# Side-chain swaps in a minibinder against a DUF2147 protein

The surface this binder covers on its target, a DUF2147 domain-containing protein from Flavobacteriaceae, is a set of tyrosine-rich strands and their adjoining loops. The binder has 64 residues, arranged as a short opening loop and three helices. All structures and binding outcomes here are computed predictions, not measurements.

Target sequence: MKQLLLTFLCLITLISCAQNNDEIVGTWTVKNQYYEAEYEVVEYKGKFFGKIHYYNDGKNEYKGNNEKKDYFLTDVEKKGKKYINGKMYLPGGSYYEVIFTLKNKDKLEALMTVEGQPYKETWKRKKKK

Starting binder: SFFFFFFFLSILKRIEENGAKGKKPRRILKRALREVEKALRDADGPAEESFLKDVRELIRRLLA

The predicted pose of the binder on its target:
Amino acid sequence: MKQLLLTFLCLITLISCAQNNDEIVGTWTVKNQYYEAEYEVVEYKGKFFGKIHYYNDGKNEYKGNNEKKDYFLTDVEKKGKKYINGKMYLPGGSYYEVIFTLKNKDKLEALMTVEGQPYKETWKRKKKK
Amino acid sequence: SFFFFFFFLSILKRIEENGAKGKKPRRILKRALREVEKALRDADGPAEESFLKDVRELIRRLLA
């Protein structure tokens, strides 16, 4: 009786820990003529946040500290197939708003408007082994 | 903390390629300069400091 109950509680805990993540959650790569980078999108309290794993532009290299909660992207909200109201921070602490669209499970398009000009960047999902 | 996102660096590089003429690119560059200078006061480590100094030099050159 006690052993069966403990086994059942463990199974309930395992099911809860294995709940589905939003499709935006995961590791994403960017590679273009200016730089190469890897970002991680995580969910916290119903919103999404991004942190930097890696950056390289041929001159400067940055490797993120996984133990830090150092988010360059905060407070993204899912609205249908779009992810809106994201704050993408500049180094001094101000931000631009960003919108993401999942083009498919492996392609995430970022849209940011700066001084009335739209800028787009495609992030590709990094597959886990 | 390092709050720099590299998407914005690609915007600065596009301004470099297209020229810093006009009110909009100069406003972007001036805002970027203020942000980088603020971050340099709080830079945490030699890698972050070196990176921010390189960005500052780029912006100063484009505003010159």
């Amino acid at each position: 009786m006690k052993q069966l109950l403990l086994t059942f509680l463990c199974l309930i805990t395992l099911i809860s820990c294995a709940q589905n993540n939003d499709e935006i959650v995961g590791t994403w790569t960017v590679k273009n003529q200016y730089y190469e980078a890897e970002y991680e999108v995580v969910e916290y309290k119903g919103k999404f946040f991004g942190k930097i794993h890696y950056y390289n532009d041929g001159k400067n290299e940055y490797k993120g500290n996984n133990e830090k909660k150092d988010y360059f992207l905060t407070d993204v909200e899912k609205k249908g197939k779009k992810y809106i109201n994201g704050k993408m921070y500049l180094p001094g602490g101000s931000y631009y708003e960003v919108i993401f669209t999942l083009k498919n499970k492996d392609k995430l398009e970022a849209l940011m408007t700066v001084e009335g000009q739209p800028y787009k960047e495609t992030w590709k999902r990094k597959k886990k082994k | 903390s390092f709050f720099f996102f590299f998407f914005f660096l690609s915007i600065l590089k596009r301004i470099e390629e297209n020229g810093a003429k006009g009110k909009k690119p100069r406003r972007i560059l001036k805002r970027a300069l203020r942000e980088v200078e603020k971050a340099l006061r709080d830079a945490d480590g030699p890698a972050e400091e070196s990176f921010l100094k390189d960005v500052r030099e780029l912006i100063r050159r484009l505003l010159a």

Each design is made from, and compared with, the reference: the best design so far, initially the starting binder. Residues belong to the binder unless marked as the target's.

## S10R and E35A

Ser10 in helix 1 touches target Tyr34, while Glu35 in helix 2 hydrogen-bonds to target Gly92, Gly93 and Ser94. Is predicted binding enhanced by S10R with E35A?

No, it is greatly diminished. Arg10 only grazes the target, Ala35 keeps just target Leu90, and Arg14 and Glu17 stop packing against target Tyr34. Either swap could be responsible.

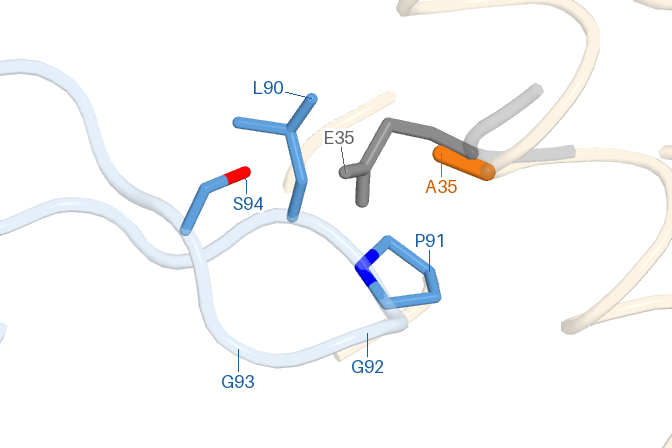
E35A beside target Leu90 to Ser94, with the old side chain gray, the new one orange and target residues blue. Throughout, dashed lines are the polar contacts of just the one model drawn; the text follows the consensus of the predictions, so the two can differ.

## F6P

Phe6, at the start of helix 1, rests on target Tyr35, Tyr39, Ile52 and Tyr55. How would you describe the impact of F6P on predicted binding?

Positive, and this design becomes the reference. Pro6 keeps the tyrosine contacts, while Phe4 picks up target Ile52. Proline often suits a helix's first turn and may steady this one.

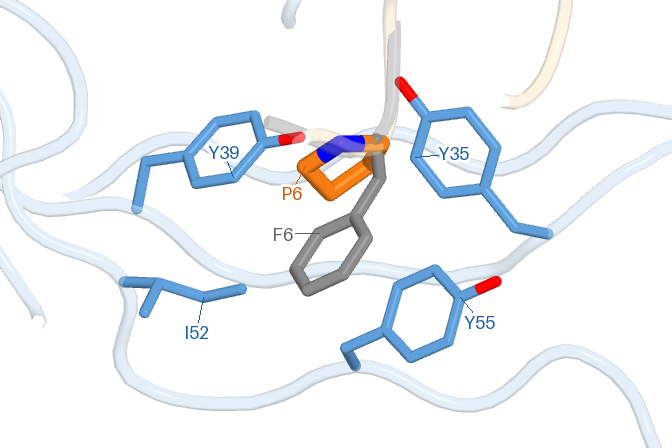
F6P among target Tyr35, Tyr39, Ile52 and Tyr55.

## K13R and K24R

Lys13 in helix 1 contacts target Tyr34 and Asp57, and Lys24 in helix 2 touches target Glu115. What is the expected affinity change for K13R with K24R?

An increase, so both swaps carry forward. Arg13 retains only packing with target Tyr34, but Arg24 hydrogen-bonds to the backbone of target Glu115 and reaches target Gln117. Arginine's broad hydrogen-bonding tip may help there, though neither swap is tested alone.

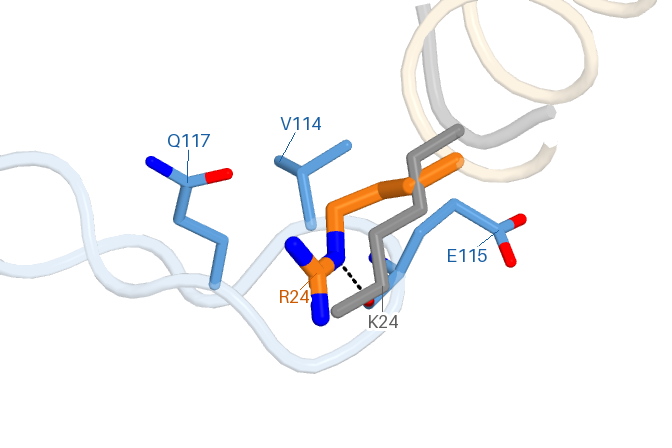
K24R near target Val114, Glu115 and Gln117.

## I28L

Ile28 in helix 2 lies against target Val114 and Glu115. True or false: I28L weakens predicted binding.

True, and by a large margin. Leu28 keeps only target Val114, and the distant Phe3 loses its backbone bond to target Pro91. Isoleucine's branching may fit better, although the local change hardly explains so large a drop.

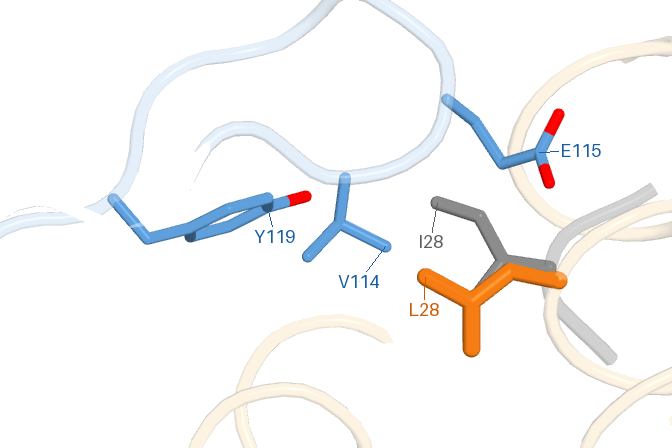
I28L near target Val114, Glu115 and Tyr119.

## F5N, A39G and V55E

Phe5 in the opening loop and Ala39 in helix 2 touch target Pro91; Val55 in helix 3 has no lasting target contact. Do F5N, A39G and V55E together enhance predicted binding?

Yes, and this design is the new reference. Asn5 hydrogen-bonds to the target backbone at Tyr89, as Ser1 now does at target Pro91 and Gly93. Gly39 and Glu55 only brush the surface. The loop's polar bonds may explain the gain, but no single swap can be credited.

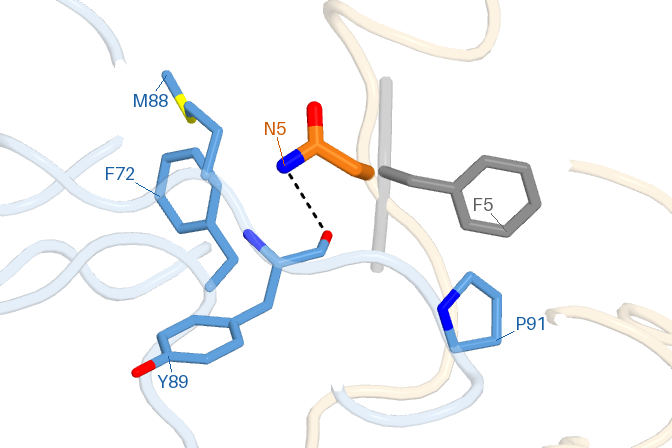
F5N near target Phe72, Met88, Tyr89 and Pro91.

## F3M

Phe3 in the opening loop leans on target Tyr62. What impact would you expect F3M to have on binding?

A negative one, by the prediction. Met3 still meets target Tyr62, but Phe2 loses that contact and Ser1 its hydrogen bonds. A flexible chain may organize the loop less well than a phenyl ring.

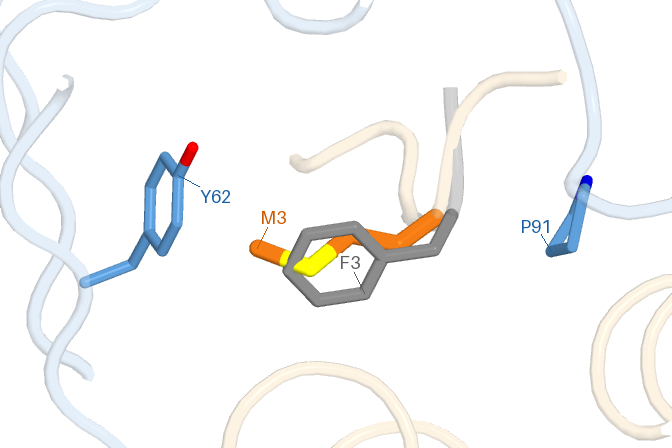
F3M near target Tyr62 and Pro91.

## F3H

The same Phe3, next to target Tyr62, now gives way to a smaller, polar ring. What is the expected affinity change for F3H?

A decrease. His3 bonds to the backbone of target Tyr71 and touches target Tyr89, while Ser1 loses its bonds and Phe2 leaves target Ile52. As with methionine, the loop seems to settle less favorably without phenylalanine.

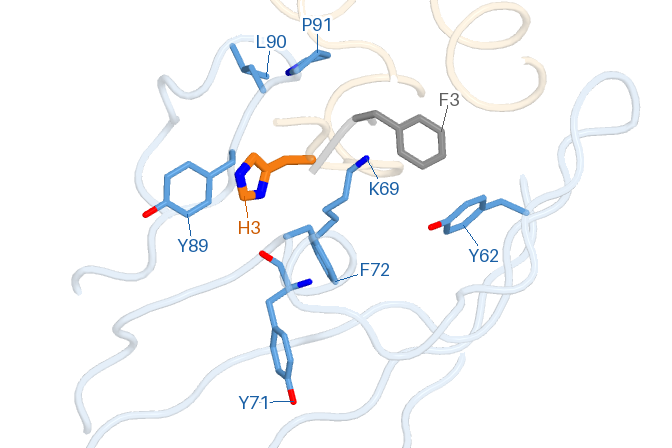
F3H near target Tyr62, Tyr71 and Tyr89.

## E17D

Glu17 in helix 1 both packs against and hydrogen-bonds to target Tyr34. True or false: E17D makes a weaker predicted binder.

False; predicted binding barely shifts, and the reference stands. The shorter Asp17 keeps the hydrogen bond, suggesting that the lost packing matters little.

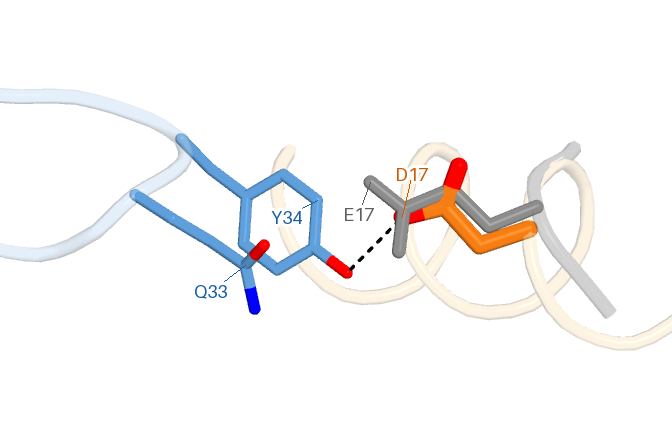
E17D beside target Gln33 and Tyr34.

## E35N

Glu35 touches target Leu90 and hydrogen-bonds along the target's Gly92 to Ser94 turn. Is predicted binding enhanced by E35N?

No, it is essentially unaltered, and Glu35 stays. Asn35 keeps only a bond to target Ser94, so the charge looks dispensable. New contacts, including a salt bridge from Arg31 to target Glu115, may compensate.

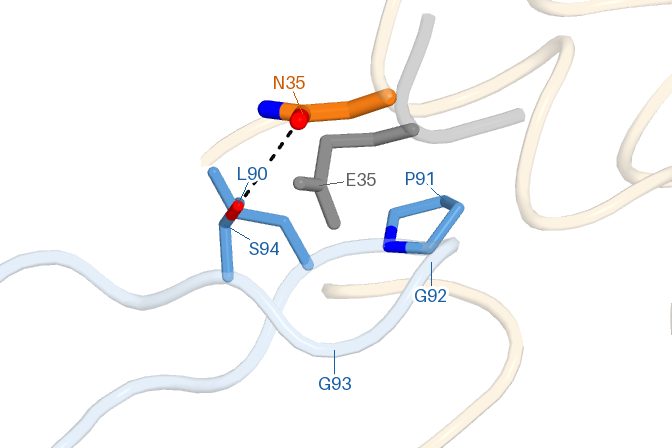
E35N beside target Leu90 to Ser94.

## F7R, E35V and L52F

Phe7 in helix 1 covers target Ala110, Met112 and Tyr119 to Glu121. Glu35 holds the turn, and Leu52 in helix 3 touches target Pro91. How would you describe the predicted impact of F7R, E35V and L52F?

Strongly negative. The binder cannot be placed reliably, so there are no contacts to interpret. Putting charge on a largely nonpolar patch is one plausible cause, but the other swaps may contribute.

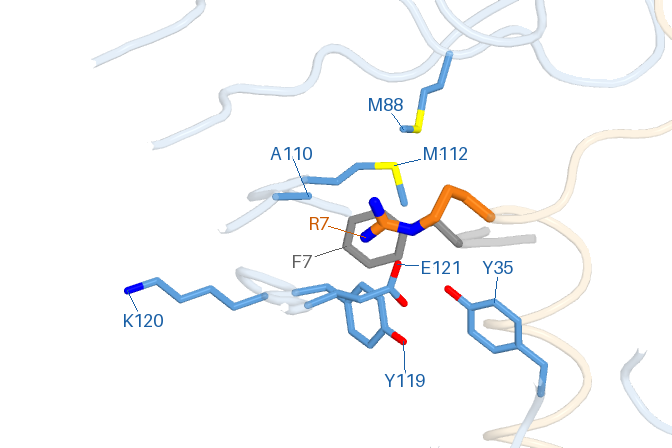
F7R with target Ala110, Met112 and Tyr119 to Glu121.

## P6L

Pro6 sits among target Tyr35, Tyr39, Ile52 and Tyr55. What is the expected affinity change for P6L?

A decrease. Leu6 keeps the tyrosines, but both it and Phe2 lose target Ile52. Proline's compact, rigid ring probably matters more here than hydrophobic bulk.

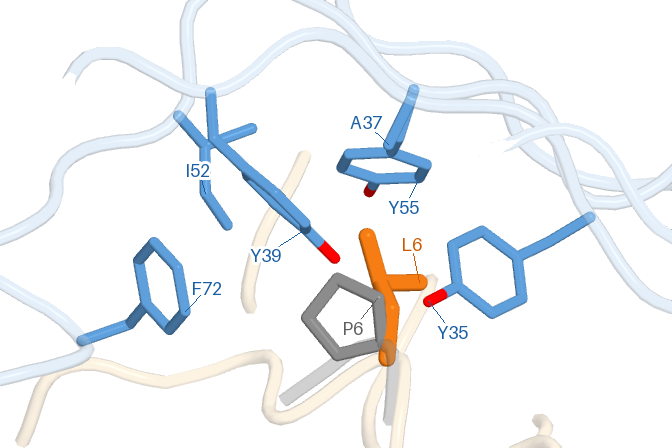
P6L among target Tyr35, Tyr39, Ile52 and Tyr55.

## R27A and R31I

In helix 2, Arg27 forms a salt bridge with target Glu115, and Arg31 hydrogen-bonds to target Ser94, Tyr95 and Tyr96. True or false: R27A with R31I weakens predicted binding.

False; it hardly moves, and the reference is unchanged. Ala27 loses steady contact, and Ile31 rests against target Glu115. The arginines' polar bonds may be worth little more than bonds to water.

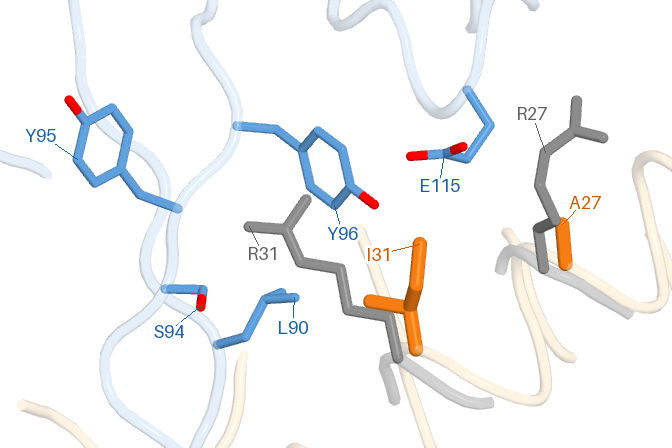
R27A and R31I near target Ser94, Tyr95, Tyr96 and Glu115.

## I11A and E35Q

Ile11 in helix 1 meets target Tyr119, and Glu35 bonds to the target's turn. Do I11A and E35Q enhance predicted binding?

No, they diminish it sharply. Gln35 keeps most of the bonds and Ala11 still touches target Tyr119, but Arg14 loses that tyrosine. Since position 35 tolerates asparagine, lost bulk at 11 is the likelier cause, though it is not isolated.

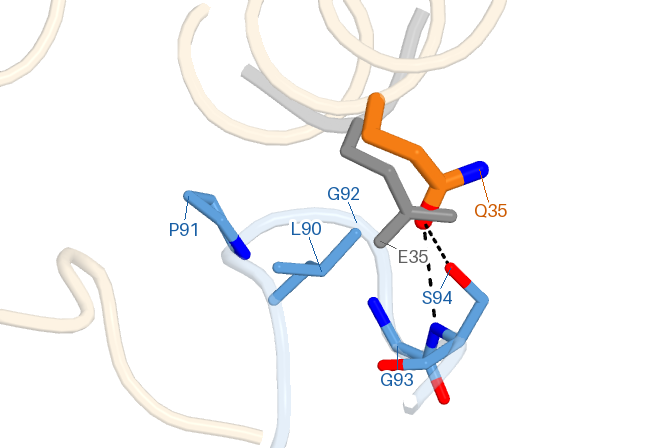
E35Q beside target Leu90 to Ser94.

## E35D

This swap shortens Glu35, at target Gly92 to Ser94, while keeping its charge. How would you describe the impact of E35D on predicted binding?

Negligible, so the swap is not kept. Asp35 preserves the hydrogen bonds and also touches target Pro91. The turn seems to be within reach of either acid.

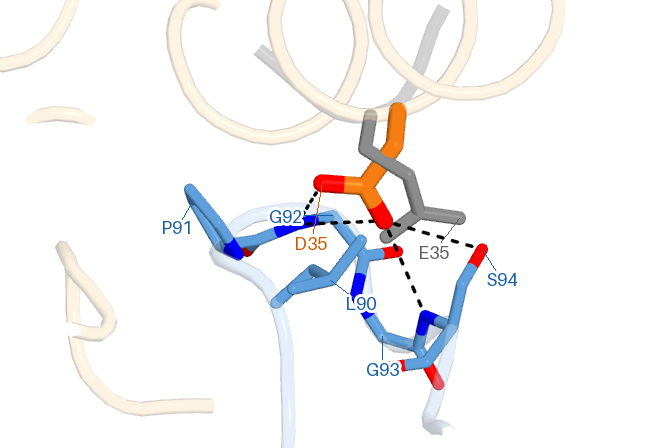
E35D beside target Leu90 to Ser94.

## R31D and K38Q

Arg31 bonds to target Ser94 through Tyr96, and Lys38, further along helix 2, touches target Gly92. What is the expected affinity change for R31D with K38Q?

None to speak of, and the reference holds. Gln38 keeps its contact, while Asp31 loses its bonds and sits near the like charge of target Glu115. Position 31 again appears permissive. Ser1 also loses its bonds, so that loss alone is unlikely to explain the drops in other designs.

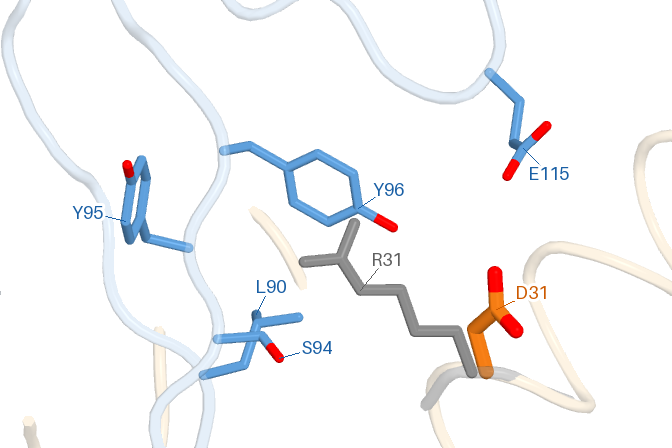
R31D near target Ser94, Tyr96 and Glu115.

## I11Y and G39I

Ile11 contacts target Tyr119, and Gly39 skims target Pro91 and Gly92. True or false: I11Y with G39I makes a weaker predicted binder.

True, a much weaker one. Tyr11 adds target Met112 and Val114, and Ile39 presses on the turn, while Phe2 loses target Phe72. The extra bulk may shift the binder, but the contacts give no clear explanation.

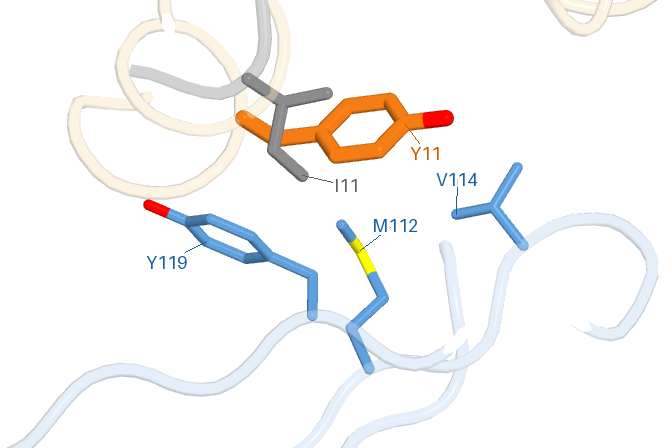
I11Y near target Met112, Val114 and Tyr119.

## F4W and R14S

Phe4 in the opening loop lies on target Ile52, Tyr55 and Tyr62; Arg14 in helix 1 spans target Tyr34 and Tyr119. Is predicted binding enhanced by F4W with R14S?

No, it is diminished. Trp4 retains only target Tyr55, and Ser14 scarcely reaches either tyrosine. An oversized ring, a shortened chain or both could account for it.

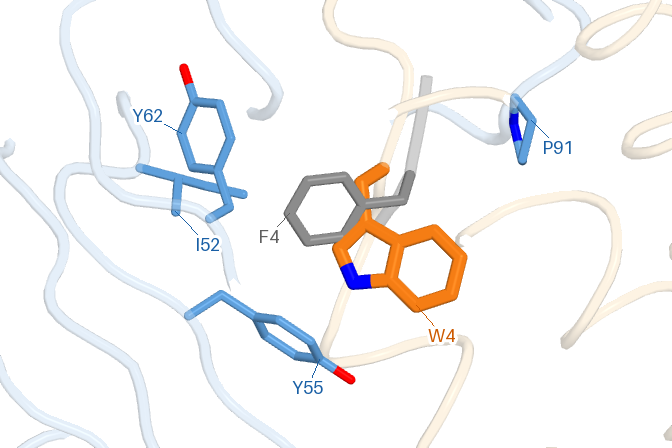
F4W near target Ile52, Tyr55 and Tyr62.

## P6F, R14E and F51M

Pro6 occupies the cluster around target Tyr39, Arg14 spans target Tyr34 and Tyr119, and Phe51 in helix 3 meets target Tyr55 and Asn60. What is the predicted impact of P6F, R14E and F51M?

Strongly negative. Phe6 loses target Tyr39 and Glu14 makes only glancing contact, although Met51 adds target Tyr62. Undoing the earlier proline swap probably contributes, as may losing the arginine.

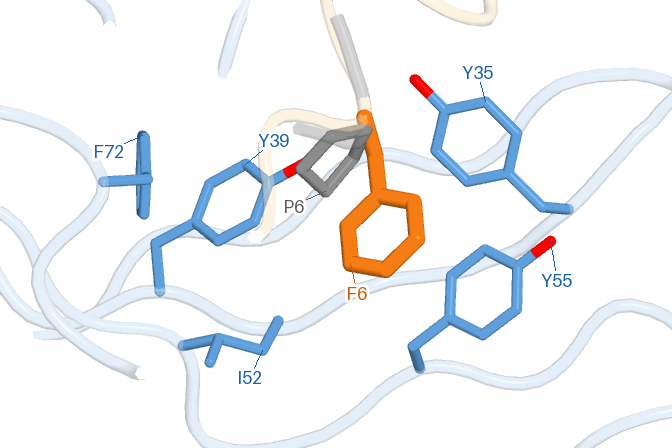
P6F among target Tyr35, Tyr39, Ile52 and Tyr55.

## S10F, R14L and I28W

Ser10 touches target Tyr34 and Tyr35, Arg14 target Tyr34 and Tyr119, and Ile28 target Val114 and Glu115. What is the expected affinity change for S10F, R14L and I28W?

A decrease. Phe10 adds target Asn32 and Glu121, and Trp28 adds target Tyr96. However, Leu14 loses target Tyr34, and Phe7 loses target Tyr119 and Lys120. The larger rings may win their contacts at the expense of better-fitting ones.

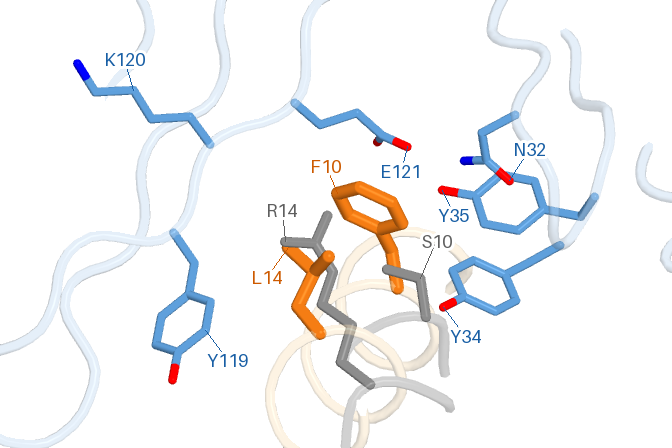
S10F and R14L near target Tyr34, Tyr35 and Tyr119.

## The final design

The best design carries F5N, F6P, K13R, K24R, A39G and V55E. It is predicted to bind far better than the start, with a confidently modelled interface.

Final binder: SFFFNPFFLSILRRIEENGAKGKRPRRILKRALREVEKGLRDADGPAEESFLKDERELIRRLLA

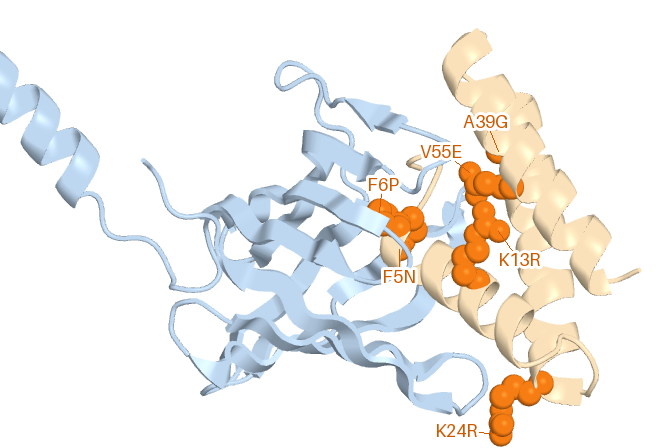
The final complex, with the target pale blue, the binder pale orange and side chains that differ from the start as orange spheres.

## What this target wants

In the opening loop, the predictions favor phenylalanines against target Ile52, Tyr55 and Tyr62, with the clearest evidence for Phe3. Asn5 offers a hydrogen bond to the target backbone, and proline at 6 is preferred to leucine or phenylalanine.

Along the helices, they favor Ile28 against target Val114 and Glu115. Combined swaps also support, less directly, Phe7 and Ile11 on the patch around target Tyr119, arginines at 13, 14 and 24, and small residues at 10 and 39. Position 35 does about equally well with glutamate, aspartate or asparagine, each hydrogen-bonding to target Ser94. Positions 17, 27, 31 and 38 tolerate the swaps tried.

The predictions argue against replacing Phe3, Pro6 or Ile28 and, more tentatively, against charging position 7, resizing Ile11 or shortening Arg14. Bulk that adds contacts is no guarantee of better predicted binding on this surface.